Researcher: A tryptophan at the very tip of its chain marks this site on the target, a DUF6194 domain-containing protein from Pseudomonadota. The binder is a nanobody, numbered sequentially rather than by an antibody scheme.

The target sequence is: MEMALNDIRDWIQTALQDVEVDDSTADLYFFTGNDAKFPFATIVTHDDDHDSSSQLNREGIYRLNFPTDKETFQSLFPGIRGKADLQKASFNHQASDAFFPHPIYGAMRWVSVVNPDFVWPECKTLLARAREIRELRPTSW

The starting binder is: QVQLVESGGGLVQAGGSLRLSCAASGSISTFFFMGWYRQAPGKQRELVAAIFFRRLRVYADSVKGRFTLSRDNAKNTVYLQMNSLKPEDTAVYYCNVADEDDYWGQGTQVTVSS

In silico complex, binder last:
Amino acid sequence: MEMALNDIRDWIQTALQDVEVDDSTADLYFFTGNDAKFPFATIVTHDDDHDSSSQLNREGIYRLNFPTDKETFQSLFPGIRGKADLQKASFNHQASDAFFPHPIYGAMRWVSVVNPDFVWPECKTLLARAREIRELRPTSW
Amino acid sequence: QVQLVESGGGLVQAGGSLRLSCAASGSISTFFFMGWYRQAPGKQRELVAAIFFRRLRVYADSVKGRFTLSRDNAKNTVYLQMNSLKPEDTAVYYCNVADEDDYWGQGTQVTVSS
């Protein structure tokens, strides 16, 4: 089921507890209530100077991004053991409804998906885990 | 390992300006968080200004319109331009950058006299 951006936002805010959203730009940044430093998910809707491989400047196109743990990342991307493997790999960053390592932050195990559809149920599980990662490892002051 | 060195603090009259600098020993182009915190005596450390994912700039309400965060990737340096300074801006200012690990500077004192 292809998700509208606002449906994903609503699900994150209602199904996951203590979520703060920064929507001051066209992009969305999701934080736990205890961590204003590291978001556990983002939705980006436009290209910028450094992040343009998904060609997001198309109507209705957005990319959902979130961190994963090492085991989950390796399960999603067999053969990617570290930065060197990631640099050699070739991913279609424009493909909708498919997971790929974040074009910039994939080395830190961030995962991306453009306009999730059939993978949306899996996204829900991954988003819940991403929030748990931030809750268990809050920003130090 | 990245080391951060703040500079540019000092004593300034209310209404004045300072520019804080944070020089990194390595590249900062891949960090998804870069920011400045401050801590006044007897208070908790608070976020002053930050940039997330090279896209989102956030400022504390108390400094909006007066402070500007910027960076120079070629110099591996993050800046905080502080204008229209007030006595309540008096604090130790800390630079912070992050990837999977946090990196903090030693802090630089800013004192704003009335």

Modeller: That is the target's Trp141, and the site also includes aromatic residues and an acidic patch. Every structure and outcome here is computed, with nothing measured in a lab.

Researcher: Evaluate the effect of the mutation F32L on the binder's affinity.

Modeller: No discernible effect is predicted. In CDR1, Phe32 rests against the target's Phe38, Tyr105 and Met108. Leucine trades Phe38 for Trp110, so another hydrophobic side chain seems able to serve here.

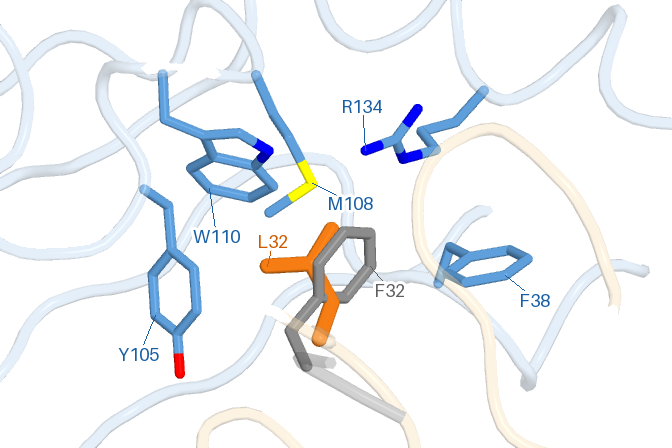
F32L near the target's Phe38, Tyr105, Met108 and Trp110, with the old side chain gray, the new one orange and target residues blue. Each close-up shows one of several predicted models, with close polar atoms joined by dashes; the text goes by what most predictions agree on, which may be fewer bonds.

Researcher: Briefly, R55F and binding?

Modeller: It impairs predicted binding. Arg55, in CDR2, forms salt bridges with the target's Asp27, Asp48 and Asp51, lies against Val44 and hydrogen-bonds to the backbone of His46. Phenylalanine yields no reliable pose, probably because an uncharged ring cannot satisfy that acidic patch.

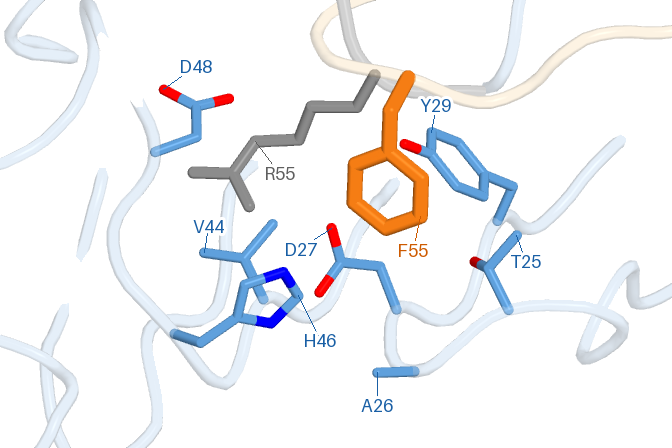
R55F with the target's Asp27, Val44, His46 and Asp48.

Researcher: With F53M, does the binder become less sticky?

Modeller: No, it is modelled as about equally sticky. Phe53, in CDR2, touches the target's Tyr29, Pro39, Thr42, Tyr105 and Trp110. Methionine keeps only Tyr105 and Trp110, which may be the partners that matter. The starting binder remains the best design so far.

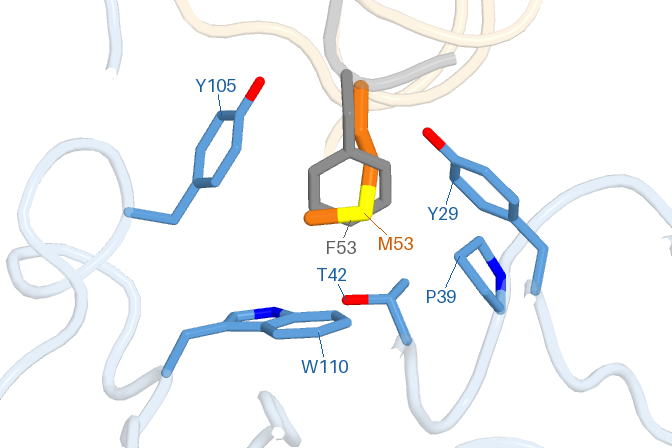
F53M among the target's Tyr29, Pro39, Thr42, Tyr105 and Trp110.

Researcher: Is the F33L version a better binder than the best design so far?

Modeller: No, it is predicted to be poorer. Phe33, in CDR1, leans on the target's Lys37 and Phe38. With leucine the binder cannot be placed confidently, so the ring may help seat this particular design.

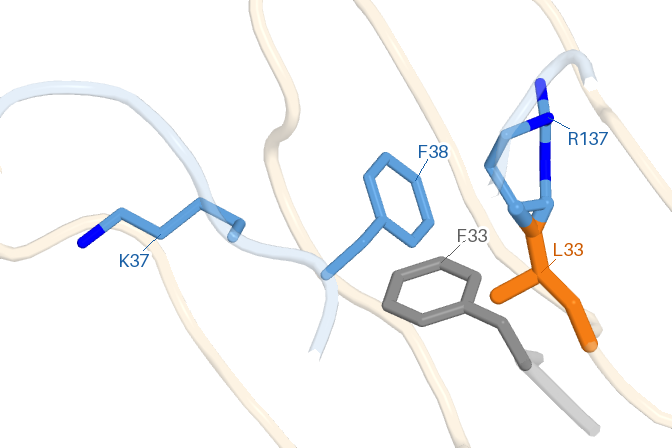
F33L beside the target's Lys37 and Phe38.

Researcher: How does D99K affect affinity?

Modeller: Computed affinity stays about the same. This CDR3 position touches the target's Met108 as either aspartate or lysine, suggesting that its charge matters little.

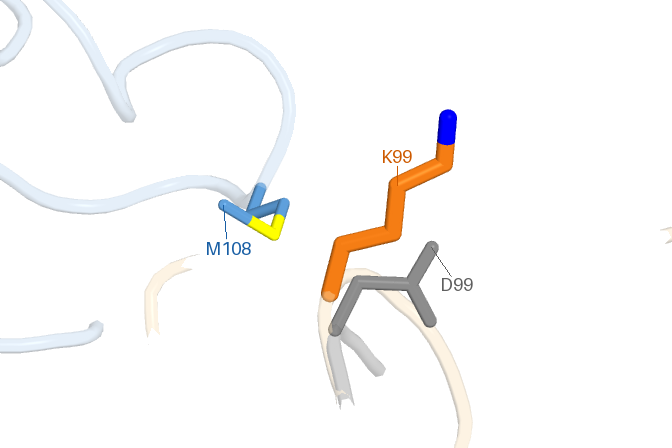
D99K next to the target's Met108.

Researcher: And L56N?

Modeller: It weakens predicted binding. Leu56, in CDR2, nestles against the target's Asp22 and Tyr29. Asparagine leaves the pose uncertain, perhaps because a polar amide covers the tyrosine ring poorly.

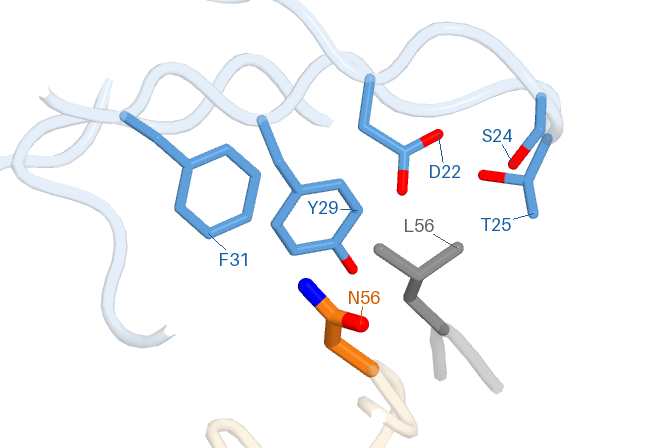
L56N near the target's Asp22, Tyr29 and Phe31.

Researcher: Does R54F make the binder less sticky?

Modeller: No, it is predicted to be stickier, and becomes the best design so far. Both side chains at this CDR2 position lie against the target's His50. Elsewhere, the backbones of binder Ser29 and Phe31 gain hydrogen bonds to the target's His50 and Tyr105 respectively, and binder Arg71 forms a salt bridge with the target's Asp49. The benefit may come from the surrounding loops settling differently.

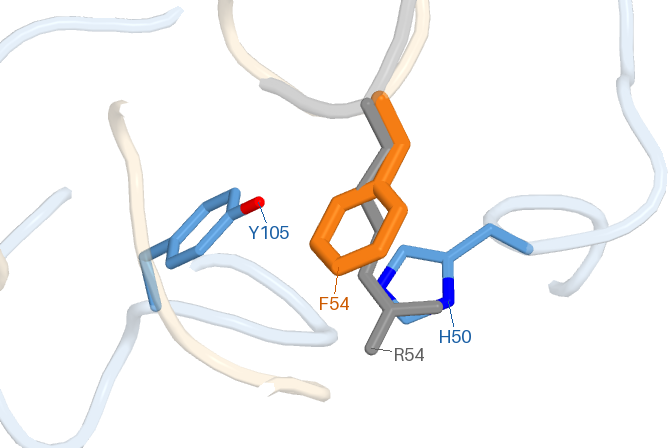
R54F with the target's His50 and Tyr105.

Researcher: Do F53L and R55K together give a better binder than that?

Modeller: No, a far poorer one by prediction. There is no trustworthy pose to show what replaces the aromatic packing of binder Phe53 or the salt bridges of Arg55. This trial cannot divide the blame between the mutations.

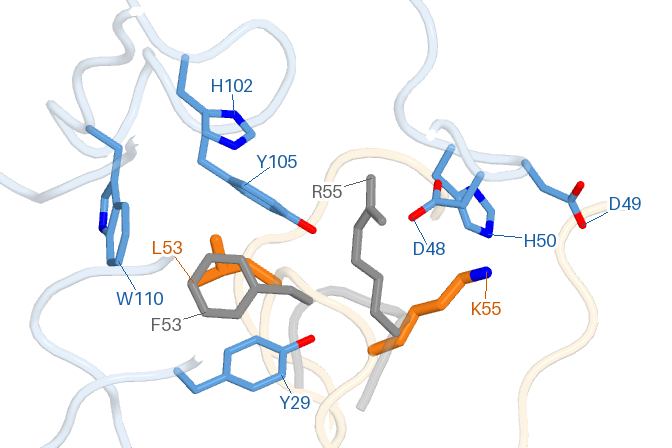
F53L and R55K near the target's Tyr29, Asp48, Tyr105 and Trp110.

Researcher: Evaluate F33W combined with R55K.

Modeller: Predicted affinity decreases. Binder Trp33 touches the target's Lys37 and Phe38, as phenylalanine does. Binder Lys55 holds the target's Asp27, Asp48 and His46 backbone, but loses Asp51 and Val44. Arginine's broad guanidinium group may span the patch better, although the bulkier tryptophan could also be responsible.

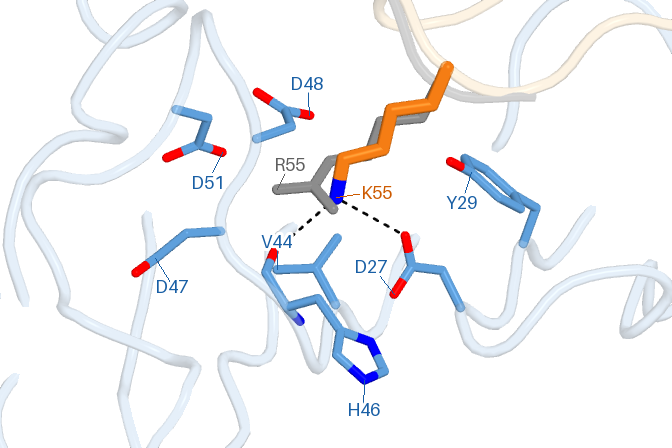
R55K with the target's Asp27, Val44, His46, Asp48 and Asp51.

Researcher: Briefly, F33L plus F53M?

Modeller: The pair improves predicted binding and is carried forward with R54F. Binder Leu33 keeps the target's Phe38 but releases Lys37, while binder Met53 keeps just Tyr105 and Trp110. The pose shifts, bringing binder Phe32 onto the target's Trp141, Leu47 onto Lys37 and Phe52 onto Trp110. Binder Phe52 leaves the target's Phe31 and Lys37, and binder Ser29 loses its hydrogen bond.

In the starting binder, F33L alone is unfavorable and F53M alone is neutral. The gain therefore seems to depend on context, whether the pairing, the presence of Phe54 or both.

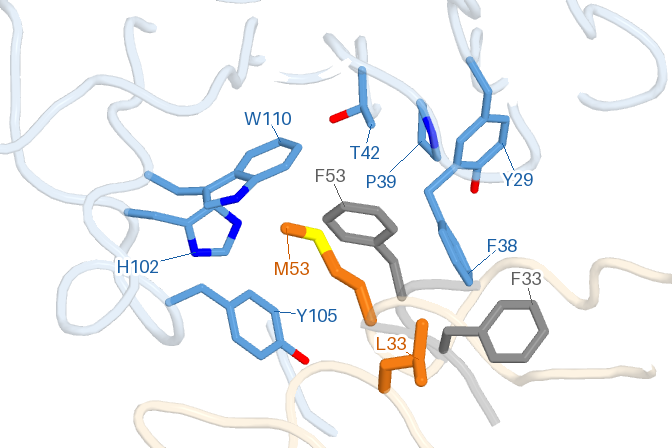
F33L and F53M with the target's Tyr29, Phe38, Tyr105 and Trp110.

Researcher: Is the binder less sticky with E100D?

Modeller: No, its modelled stickiness is much the same. Glu100, in CDR3, now pairs with the target's Lys83 and touches Ala107. The shorter aspartate loses Ala107 but keeps the salt bridge, which apparently suffices. Glutamate stays.

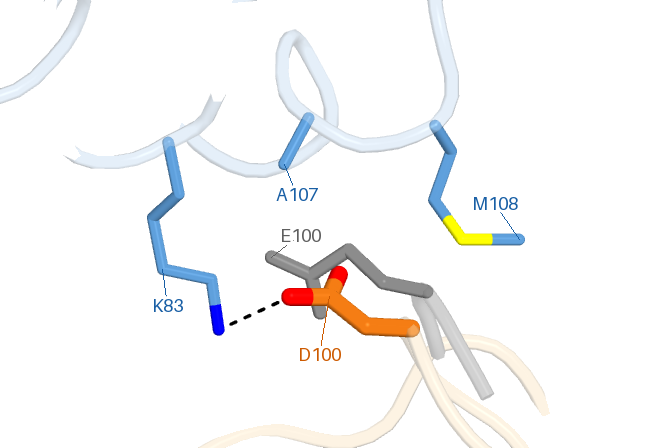
E100D near the target's Lys83, Ala107 and Met108.

Researcher: Does R55N beat the best design so far?

Modeller: No, it is expected to bind more weakly. Arginine's network shrinks to a hydrogen bond with the target's Asp48. Binder Phe52 gains the target's Phe38, and binder Asn73 bonds to the target's His50, but these seem not to compensate for a short, neutral side chain among the aspartates.

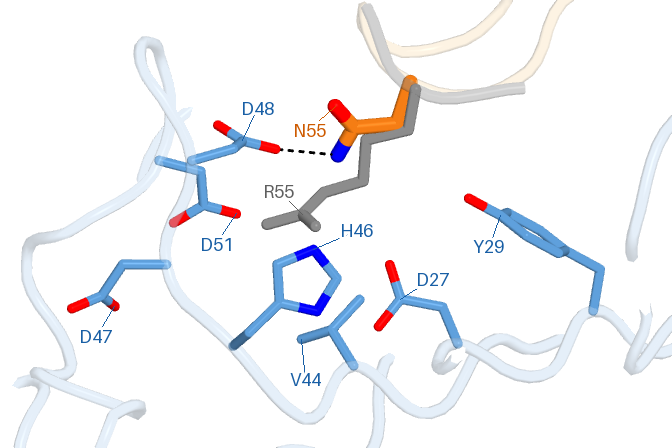
R55N facing the target's Asp27, His46, Asp48 and Asp51.

Researcher: What does F32H do to affinity?

Modeller: Computed affinity falls. Phe32 now sits among the target's Tyr105, Met108, Trp110 and Trp141. Histidine keeps Tyr105, adds a backbone hydrogen bond to it and touches Ile104, but loses the methionine and both tryptophans. It is probably too polar for that cluster, even though binder Asp99 and Glu100 form new bonds with the target's Lys83.

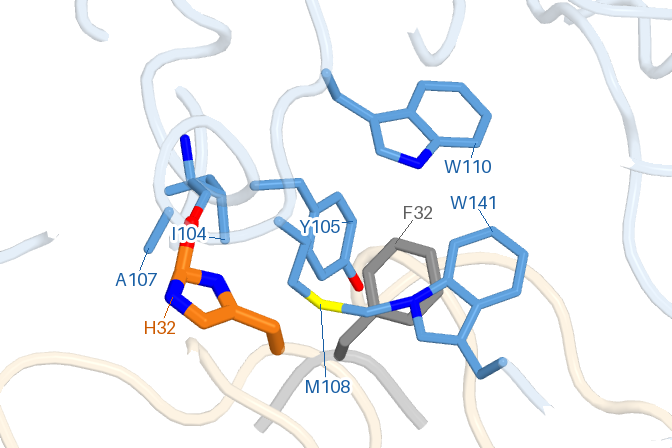
F32H among the target's Ile104, Tyr105, Met108, Trp110 and Trp141.

Researcher: F52Y and binding?

Modeller: It impairs binding in the prediction. Phe52, in CDR2, rests on the target's Pro39 and Trp110. Tyrosine leaves both for Lys37, touching it and hydrogen-bonding to its backbone. The target's Trp141 also passes from binder Phe32 to framework Tyr37 and Leu47. The hydroxyl's need for a partner may draw the ring out of a better hydrophobic seat.

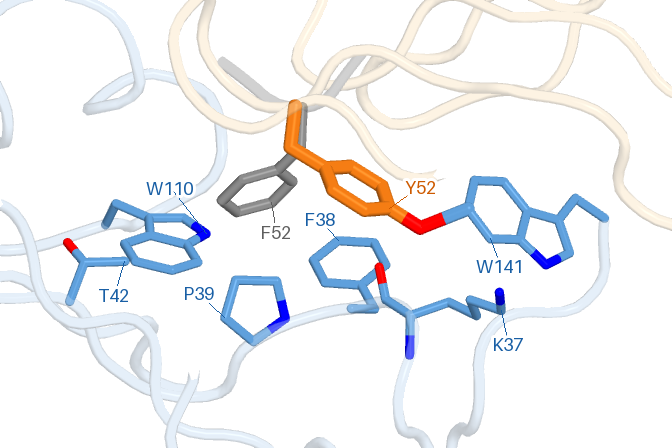
F52Y with the target's Lys37, Pro39, Trp110 and Trp141.

Researcher: With F54N, does the binder lose stickiness?

Modeller: No, it is modelled as stickier, and becomes the best design so far. Phenylalanine lies against the target's His50, whereas asparagine only grazes His50 and Tyr105. Binder Thr30 takes over the His50 contact, and the backbone of binder Met53 bonds to the target's Tyr105. As with R54F, the gain may arise through neighboring residues, since this side chain's own contacts do not explain it.

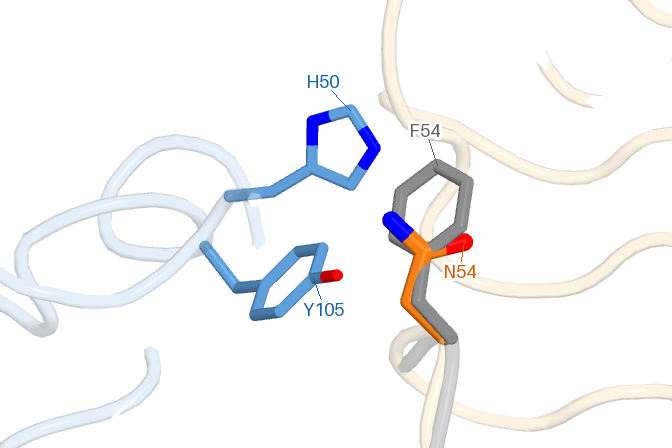
F54N beside the target's His50 and Tyr105.

Researcher: Is the L33Y version a better binder?

Modeller: No, it is predicted to be poorer. Tyrosine touches the target's Phe38 just as leucine does, but binder Leu47 and Val58 lose their hold on that ring, while binder Thr30 gains the target's Ile104. In this pose, the larger side chain may keep its neighbors off Phe38.

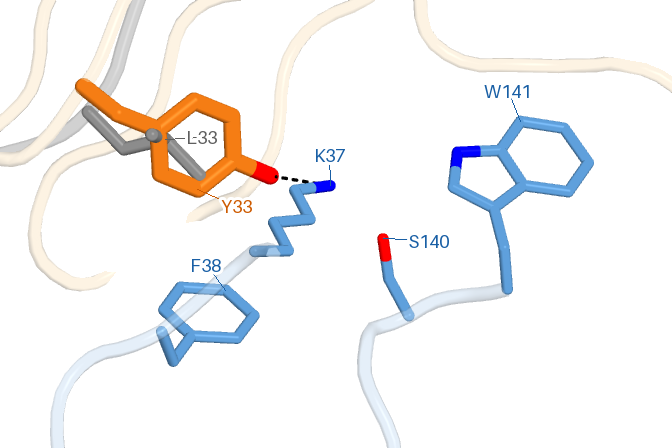
L33Y near the target's Lys37, Phe38 and Trp141.

Researcher: Which design comes out best overall?

Modeller: The one carrying F33L, F53M and R54N, the last reached by way of phenylalanine. It is predicted to bind far better than the starting binder, with a confidently modelled interface.

Its sequence is: QVQLVESGGGLVQAGGSLRLSCAASGSISTFFLMGWYRQAPGKQRELVAAIFMNRLRVYADSVKGRFTLSRDNAKNTVYLQMNSLKPEDTAVYYCNVADEDDYWGQGTQVTVSS

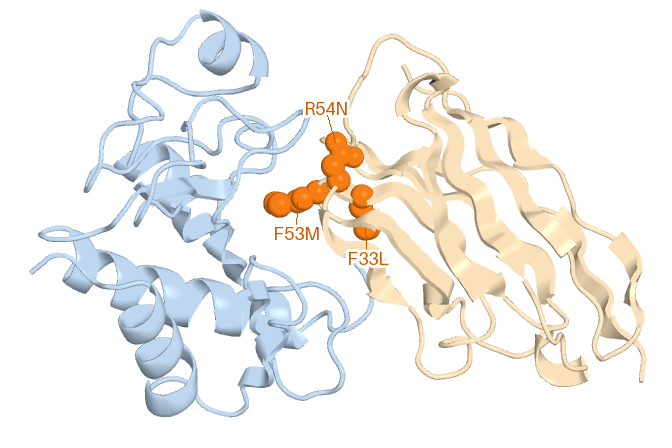
The whole final complex, with the target pale blue, the binder pale orange and the side chains that differ from the start as orange spheres.

Researcher: What does this target want from a binder?

Modeller: The predictions favor arginine at binder position 55, spanning the target's Asp27, Asp48 and Asp51. Beside that anchor they favor hydrophobic packing: binder Phe32, Phe52 and Met53 against the target's cluster of Tyr105, Met108, Trp110 and Trp141, and binder Leu56 against the target's Tyr29, Phe31 and Pro39.

Leucine suits binder position 33 alongside Met53, sharing the target's Phe38 with binder Leu47 and Val58, but it fares poorly in the starting design. Position 54 does well with a small polar side chain and little direct contact. Position 99 tolerates either charge in the starting design, and either acid at 100 reaches the target's Lys83.

The predictions argue against replacing binder Arg55, placing polar groups at 32, 52 or 56, or putting tyrosine at 33 once the pose has shifted.